# Substitutions in a nanobody directed against an archaeal MazG

The surface covered by the binder was a largely helical patch of an archaeal MazG nucleotide pyrophosphohydrolase, where polar and acidic side chains lay beside phenylalanines, leucines and a short stretch of loop. The binder was a nanobody of 118 residues, with three binding loops (CDR1, CDR2 and CDR3) on a supporting framework.

Target sequence: MRCDLEELQKFVESEYFLKDFNRGVEATALWFVEEVGELAEAIIKGEGLEEEFADVLAWLLSLANLLNVDLCEAFKKKYLERTRRGAPP

Starting nanobody sequence: QVQLQESGGGLVQAGGSLRLSCAASGSISNINIFGWYRQAPGKEREFVAAIGRFGGTNYADSVKGRFTISRDNAKNTVYLQMNSLKPEDTAVYYCAVRGVYSSGFDYWGQGTQVTVSS

In silico complex, binder last:
Amino acid sequence: MRCDLEELQKFVESEYFLKDFNRGVEATALWFVEEVGELAEAIIKGEGLEEEFADVLAWLLSLANLLNVDLCEAFKKKYLERTRRGAPP
Amino acid sequence: QVQLQESGGGLVQAGGSLRLSCAASGSISNINIFGWYRQAPGKEREFVAAIGRFGGTNYADSVKGRFTISRDNAKNTVYLQMNSLKPEDTAVYYCAVRGVYSSGFDYWGQGTQVTVSS
């Protein structure tokens, strides 16, 4: 698997989506916030950073899948809106 | 309202193939996941396959390697390619969708009969 945002979002959908969907959006958002707290703790302790960054990203991807948000397109639209101007005819 | 229209069911001999289609219409902007379920006479409805908006798929163990789910977002249509069919695949197959804010599959089709003869 390539490590790009589109492929990561698809991977997380395949692995977790039915489980996340059964849990629901609100509970999934709560777990995302909890994981951000674990990242903050890792920063304070100076250990476990890579694991907690990966976990935070995974929960964000799950939440985006539940809400039909294409993360790559959302980021481009918000921050890079002119870079999507059309391909040559 | 979402309306689901299944097609492609029928009678086929064991080892054969069928392709089911399910077209969605109506209030389709919030469709999150398409699913296929099946129900044989006297049995509970069981999960077959699901596909998410971003292409992620999930399959029941009994159909892995034989069935393939796909979707065409432009047509709001989901497909189930069923290969190497067995008599135990005989059932009414239901298309279903889950919406973004749903706790489960909100909308179901009427079902299409698949019959696999030995």

All structures and binding outcomes described here were computed, not measured. Residues were numbered sequentially along each chain, without an antibody numbering scheme. Each variant was made from, and compared with, the best design up to that point, termed the template.

## Phenylalanine 54 to valine

Predicted binding fell sharply when phenylalanine 54 was changed to valine. In the template, this CDR2 residue lay against Gln9, Glu13, Asn65, Asn68, Val69 and Asp70 of the target, and its backbone hydrogen-bonded to Glu13. The variant could not be placed reliably, so its contacts were unknown, but the small, branched valine probably covered too little of the surface occupied by the ring.

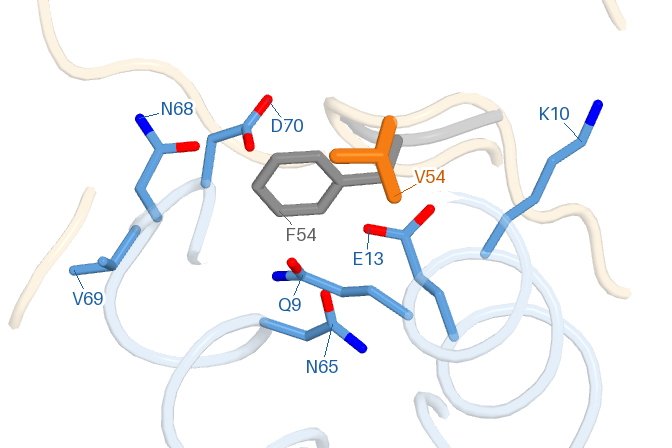
Phenylalanine 54 to valine, with the old side chain in gray, the new one in orange, and target residues including Gln9, Glu13 and Asn68 in blue. Dashes in these pictures mark polar contacts in a single prediction; the text goes by what most predictions agree on, which may be fewer bonds.

## Glycine 104 to leucine

The substitution of glycine 104 to leucine compromised predicted affinity. Gly104, in CDR3, had only grazed the target's Phe21, and no dependable binding arrangement emerged with leucine. A lack of room for the side chain, or a need for glycine's backbone flexibility, could have accounted for the loss.

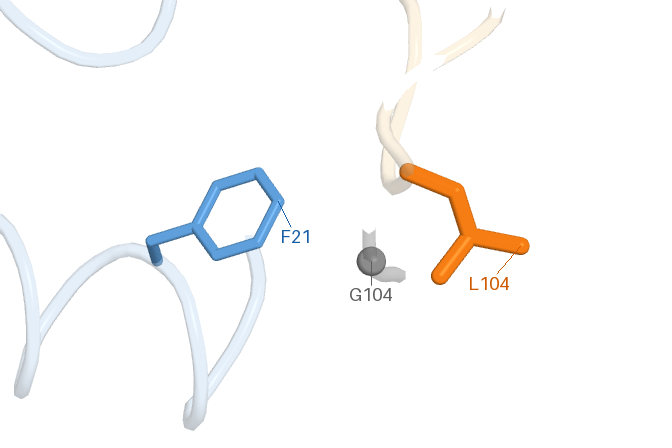
Glycine 104 to leucine, shown with Phe21 of the target.

## Arginine 98 to tyrosine

In the modelled complex, the arginine 98 to tyrosine variant bound less favorably than the template. From CDR3, Arg98 had rested on the target's Phe21 and hydrogen-bonded to its Asn22. The variant's position was uncertain, but a rigid ring may have been unable to reproduce arginine's combination of flexible packing and polar reach.

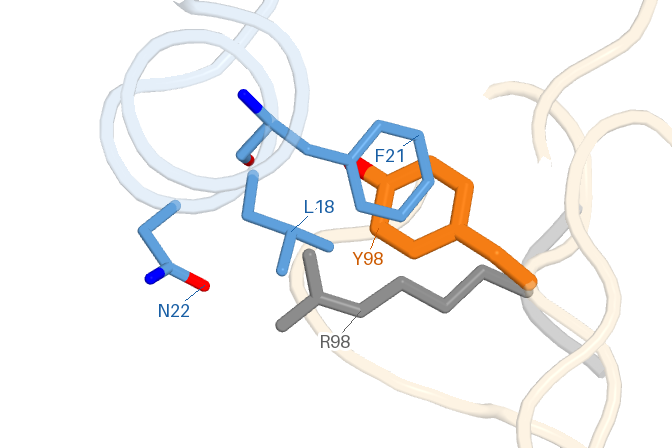
Arginine 98 to tyrosine, superimposed on the template's pose, with target residues Leu18, Phe21 and Asn22.

## Isoleucine 33 to tyrosine

With isoleucine 33 changed to tyrosine, the nanobody was expected to bind about equally well. This CDR1 position kept its contacts with the target's Phe17 and Phe21 and added Glu13, while binder Ala50 also met Phe17. The neighboring binder residue, Asn32, gained a hydrogen bond to the backbone of target Leu66, but lost its contact with Phe17 and its bonds to Asn68 and the Asn65 backbone. Gains and losses apparently balanced, and the template was unchanged.

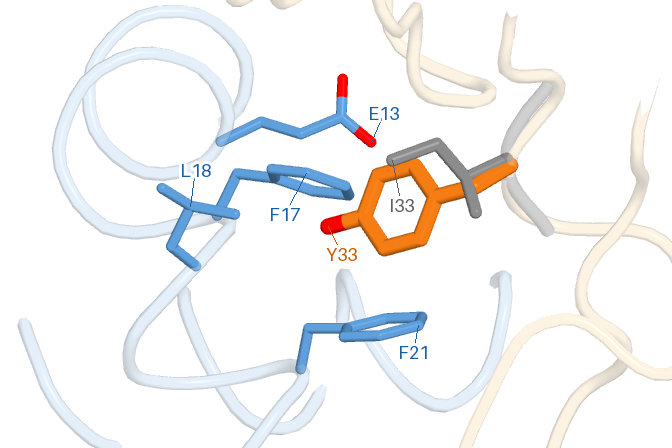
Isoleucine 33 to tyrosine, with target residues Glu13, Phe17, Leu18 and Phe21.

## Phenylalanine 54 to tyrosine

Changing phenylalanine 54 to tyrosine left predicted binding about where it was. The nanobody shifted, and the new ring lay against target Gln9, Lys10 and Glu13, keeping the backbone bond to Glu13 but leaving the patch around Asn68. Binder Phe47 moved from target Leu18 to Phe21, and binder Ala50 met Phe17 and Phe21, while binder Asn32 and Arg53 each lost some packing. Set beside the valine result, this suggested that a large aromatic group mattered more than its exact partners. Phe54 was retained.

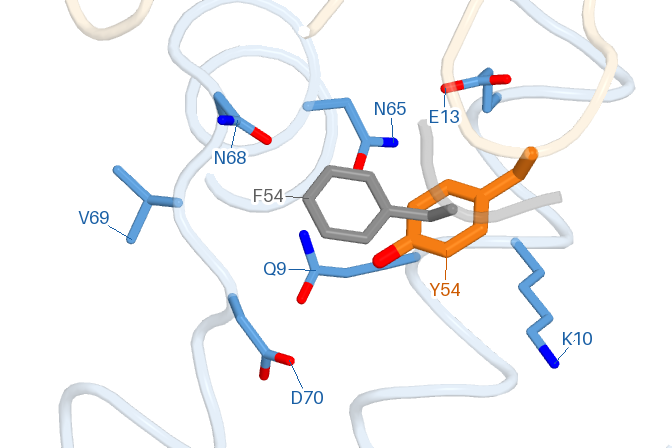
Phenylalanine 54 to tyrosine, with target residues including Gln9, Lys10, Glu13 and Asn68.

## Serine 29 to asparagine

Serine 29 to asparagine appeared to be of little consequence for computed binding. Both side chains at this CDR1 position only brushed the target's Asn68, as might be expected at the rim of an interface. A contact between binder Phe47 and target Leu18 disappeared without evident cost, and the substitution was not kept.

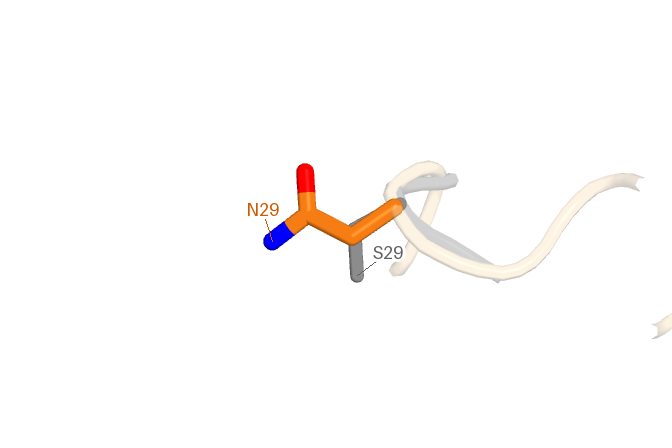
Serine 29 to asparagine, with no target residue near enough to be drawn.

## Glycine 52 to valine

Predicted binding dropped steeply for glycine 52 to valine. Gly52 had made only marginal contact with the target's Glu13, but it immediately preceded the CDR2 segment whose backbone bonded to that residue. The variant had no trustworthy placement, so crowding or distortion of this segment by valine remained an inference.

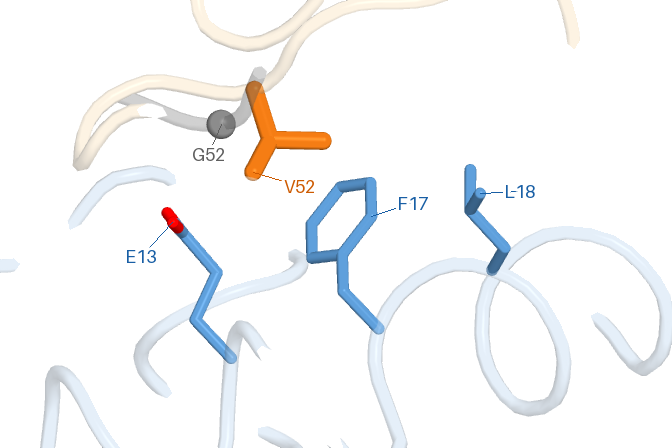
Glycine 52 to valine, with target residues Glu13, Phe17 and Leu18.

## Asparagine 30 to aspartate

The substitution of asparagine 30 to aspartate essentially spared predicted affinity. Before and after, this CDR1 residue lay at the very edge of contact with the target's Asn68. A negative charge on a side chain of similar shape seemed to matter little so far out, and the template kept its asparagine.

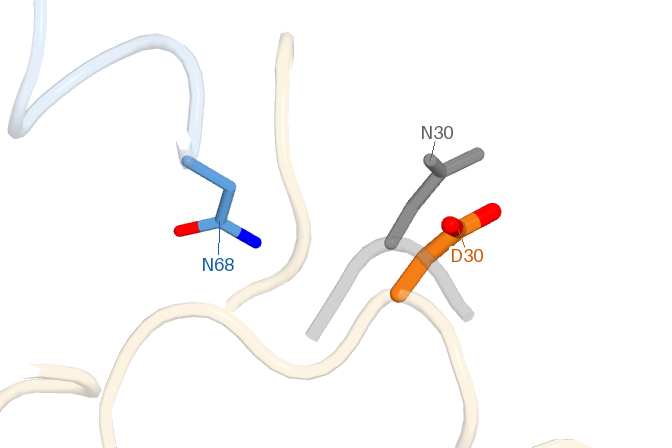
Asparagine 30 to aspartate, shown with Asn68 of the target.

## Glycine 56 to leucine

As modelled, the glycine 56 to leucine variant bound far less favorably than the template. The backbone of Gly56, in CDR2, had hydrogen-bonded to the target's Glu13, whereas the variant yielded no convincing complex. Glycine permits tight turns and close approach to a helix, and leucine plausibly interfered with one or both.

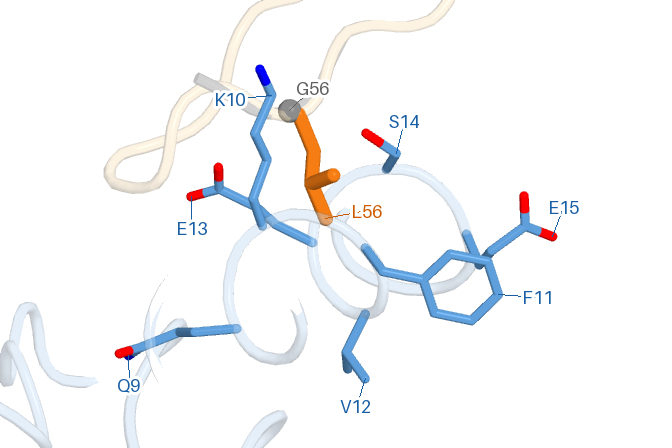
Glycine 56 to leucine, superimposed on the template's pose, with target residues Gln9 through Glu15.

## Phenylalanine 105 to tryptophan

With phenylalanine 105 changed to tryptophan, the nanobody was predicted to bind better. Phe105, in CDR3, had made no persistent contact with the target, but tryptophan reached its Phe21, and binder Tyr101 gained a contact with target Val25. The larger indole ring probably bridged a gap to this hydrophobic surface. The variant became the template.

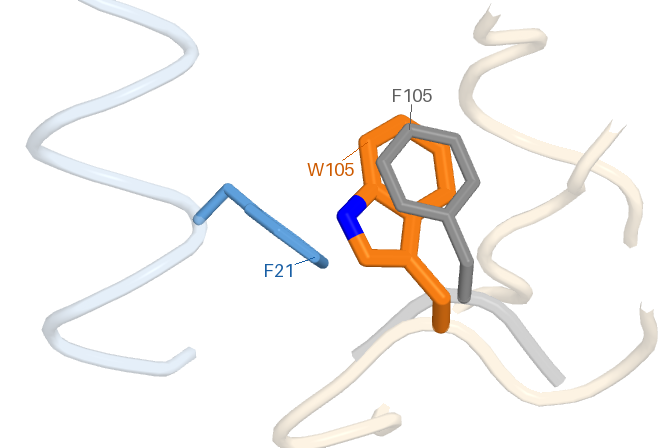
Phenylalanine 105 to tryptophan, shown with Phe21 of the target.

## Isoleucine 51 to asparagine

Changing isoleucine 51 to asparagine lowered predicted binding. The isoleucine, in CDR2, had only skimmed the target's Phe17; asparagine made no lasting contact, and binder Tyr101 lost its hold on target Val25. Because this position commonly faces the nanobody core, a polar side chain may have weakened the support beneath the loops. Ile51 was retained.

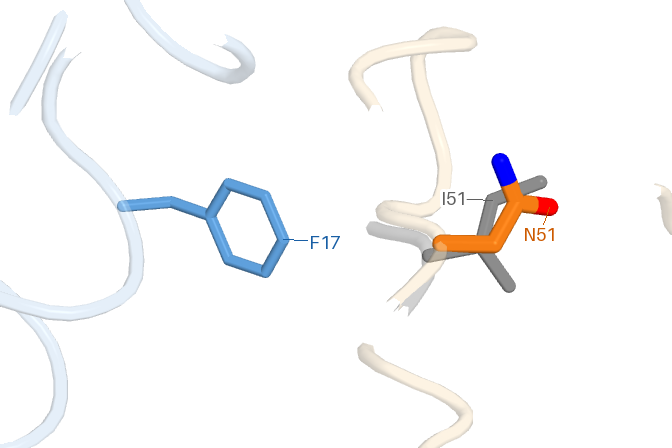
Isoleucine 51 to asparagine, shown with Phe17 of the target.

## Phenylalanine 54 to valine, revisited

In the template carrying Trp105, phenylalanine 54 to valine amounted to a loss for predicted binding, though a smaller one than before. This time the contacts could be read. Valine still touched target Gln9 and Glu13 and kept the backbone bond to Glu13, but no longer reached Asn65, Asn68, Val69 or Asp70. This supported the inference that the site needed a large ring, and Phe54 stayed.

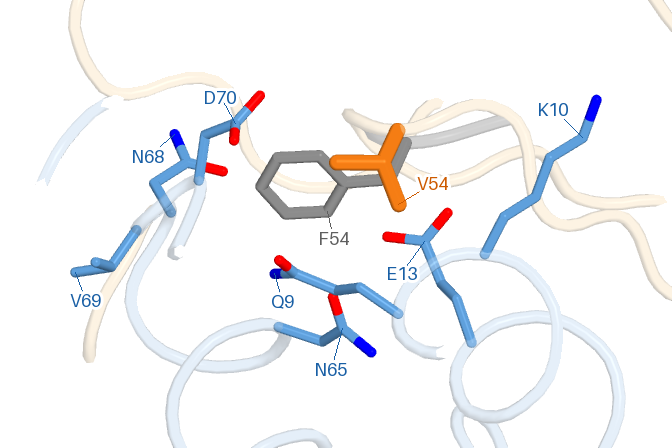
Phenylalanine 54 to valine, with target residues including Glu13, Asn65, Asn68, Val69 and Asp70.

## Valine 100 to leucine

Computed binding declined for valine 100 to leucine. Both residues sat against the target's Leu67 and Asn68 from the same position in CDR3, so the contacts did not explain the difference. The shorter valine was kept.

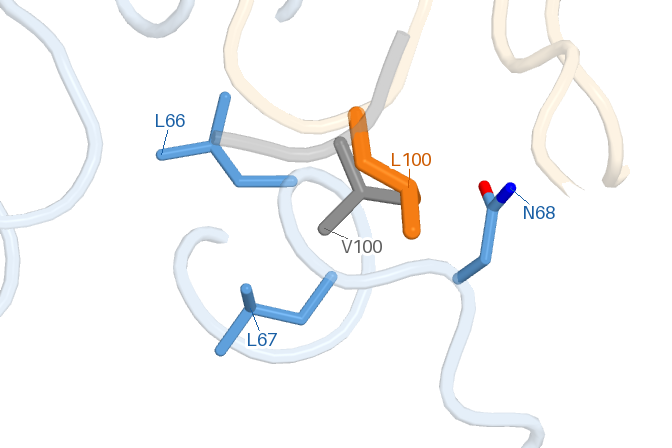
Valine 100 to leucine, with target residues Leu66, Leu67 and Asn68.

## Isoleucine 33 to tyrosine, revisited

Made alongside Trp105, the substitution of isoleucine 33 to tyrosine raised predicted affinity. Like isoleucine, tyrosine contacted the target's Phe17 and Phe21. Binder Arg98 gained a hydrogen bond to the Phe21 backbone, and binder Asn58 lost contact with target Leu18. Unlike in the earlier attempt, binder Asn32 lost no hydrogen bonds, which may have allowed the benefit of packing among aromatic rings to emerge. Tyr33 was carried forward with Trp105.

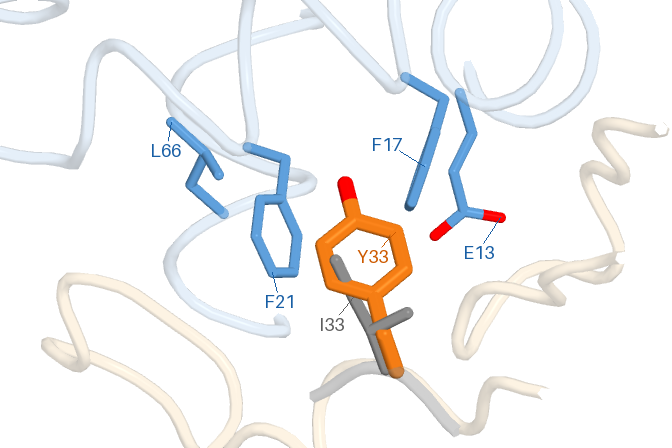
Isoleucine 33 to tyrosine, with target residues Glu13, Phe17, Phe21 and Leu66.

## Tyrosine 101 to arginine

In the computed complex, the tyrosine 101 to arginine variant bound less favorably than the template. The CDR3 tyrosine had covered target Val25 and Leu67, whereas arginine found no stable partner, probably because its charge suited this nonpolar patch poorly. Binder Ile31 and Asn32 lost their bonds to target Asn68, and binder Tyr33 left target Phe21. New hydrogen bonds, from binder Asn32 to the target's Leu66 backbone and from binder Arg53 to Asn68, evidently did not compensate.

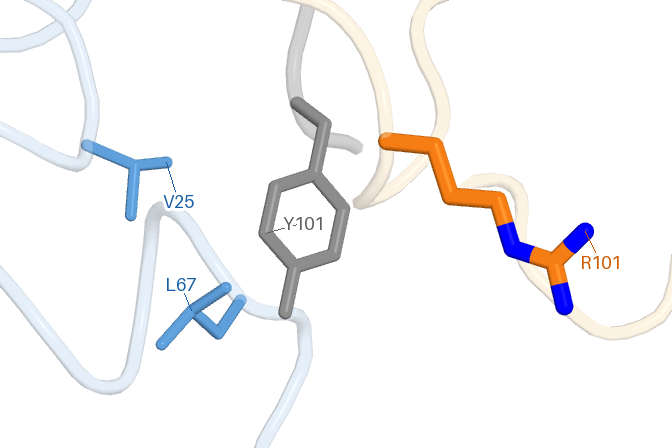
Tyrosine 101 to arginine, with target residues Val25 and Leu67.

## Arginine 53 to tyrosine

With arginine 53 changed to tyrosine, the nanobody was expected to bind the target better. This CDR2 position kept both its backbone bond to target Glu13 and its packing against Asn68, and binder Asn32 gained a contact with target Leu66. The contacts explained little of the gain, although a less flexible side chain may have settled more readily against Asn68. Tyr53 joined Tyr33 and Trp105 in the template.

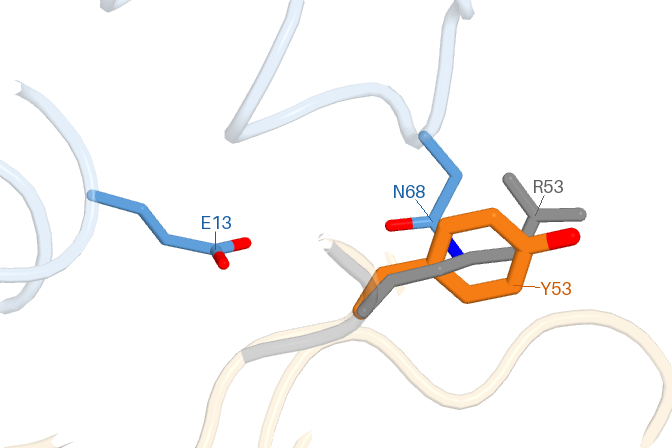
Arginine 53 to tyrosine, with target residues Glu13 and Asn68.

## Asparagine 32 to leucine

Changing asparagine 32 to leucine greatly reduced predicted binding. In CDR1, Asn32 had touched target Leu66 and hydrogen-bonded to Asn68 and the Asn65 backbone. Leucine preserved only the Leu66 contact, and binder Phe47 parted from target Phe17. Since the two side chains are similar in size, the loss most likely reflected the missing amide and its hydrogen bonds.

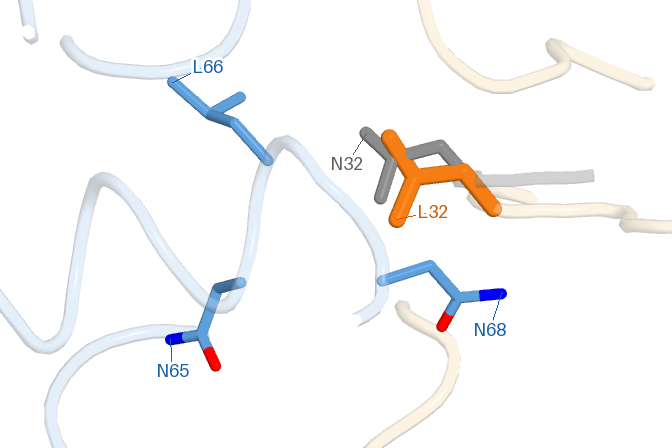
Asparagine 32 to leucine, with target residues Asn65, Leu66 and Asn68.

## Glycine 56 to histidine

Glycine 56 to histidine represented a severe loss for predicted binding. The template's backbone bond to target Glu13 could not be assessed in the variant, whose position was unresolved. Histidine and leucine differ chemically yet both fared badly, which suggested that this turn had little tolerance for a bulky side chain.

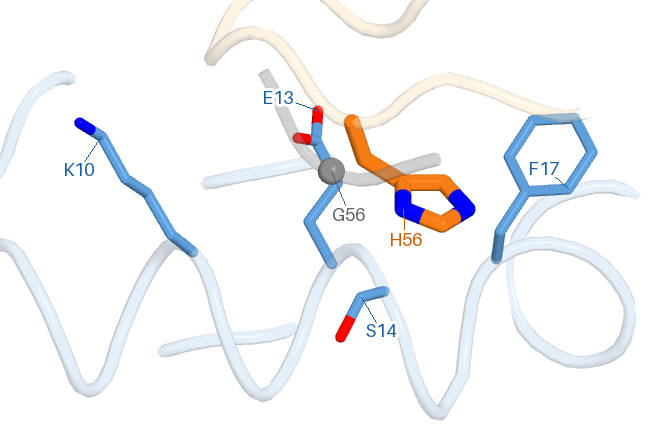
Glycine 56 to histidine, with target residues Lys10, Glu13, Ser14 and Phe17.

## Asparagine 58 to aspartate

Modelled binding fell heavily for asparagine 58 to aspartate. Either residue at this CDR2 position lay against the target's Phe17, although binder Phe47 lost its own contact with that ring in the variant. This change alone hardly explained so large an effect. A carboxylate may have been costly to bury beside a nonpolar ring, on a helix that also carried acidic residues.

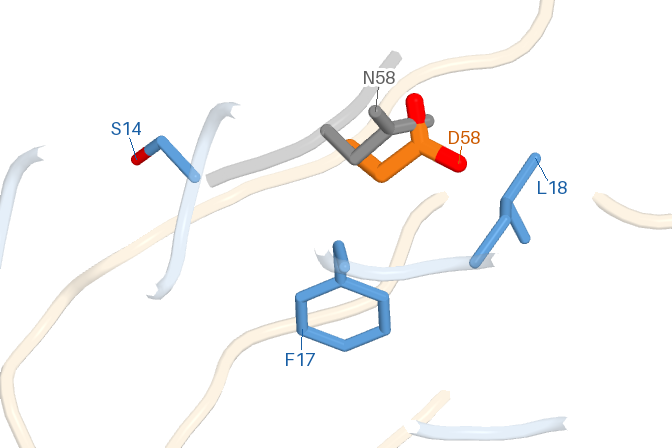
Asparagine 58 to aspartate, with target residues Ser14, Phe17 and Leu18.

## The resulting design and the preferences of the target

The best design combined isoleucine 33 to tyrosine, arginine 53 to tyrosine and phenylalanine 105 to tryptophan. It was predicted to bind far better than the starting nanobody, although its interface was modelled with only moderate confidence.

Final nanobody sequence: QVQLQESGGGLVQAGGSLRLSCAASGSISNINYFGWYRQAPGKEREFVAAIGYFGGTNYADSVKGRFTISRDNAKNTVYLQMNSLKPEDTAVYYCAVRGVYSSGWDYWGQGTQVTVSS

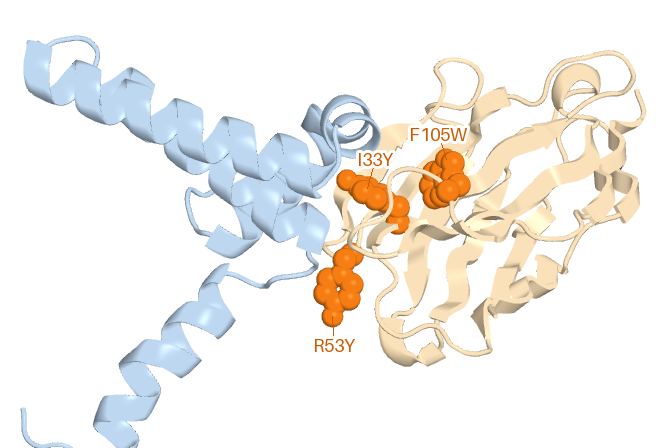
The whole final complex, with the target in pale blue, the binder in pale orange, and the side chains of Tyr33, Tyr53 and Trp105 as orange spheres.

The predictions favored a binder with polar anchors flanked by aromatic packing. The backbone of binder residues 53 to 57 bonded to the target's Glu13 and Ser14, and fared best with glycine at 52 and 56 and an aromatic ring, phenylalanine or tyrosine, at 54. In CDR1, asparagine at 32 supplied hydrogen bonds to the target's Asn65 and Asn68.

Around the target's Phe17 and Phe21, the preferred binder residues were tryptophan at 105, arginine at 98 and tyrosine at 33, the last helping only once Trp105 was present. The surface formed by target Val25, Leu67 and Asn68 was best served by tyrosine at 101, valine at 100 and tyrosine at 53. Binder positions 29 and 30 tolerated the conservative substitutions tried. The predictions argued against bulk at glycines 52, 56 and 104, a small side chain at 54, a nonpolar one at 32, a polar one at 51, and the introduction of negative charge at 58 or positive charge at 101.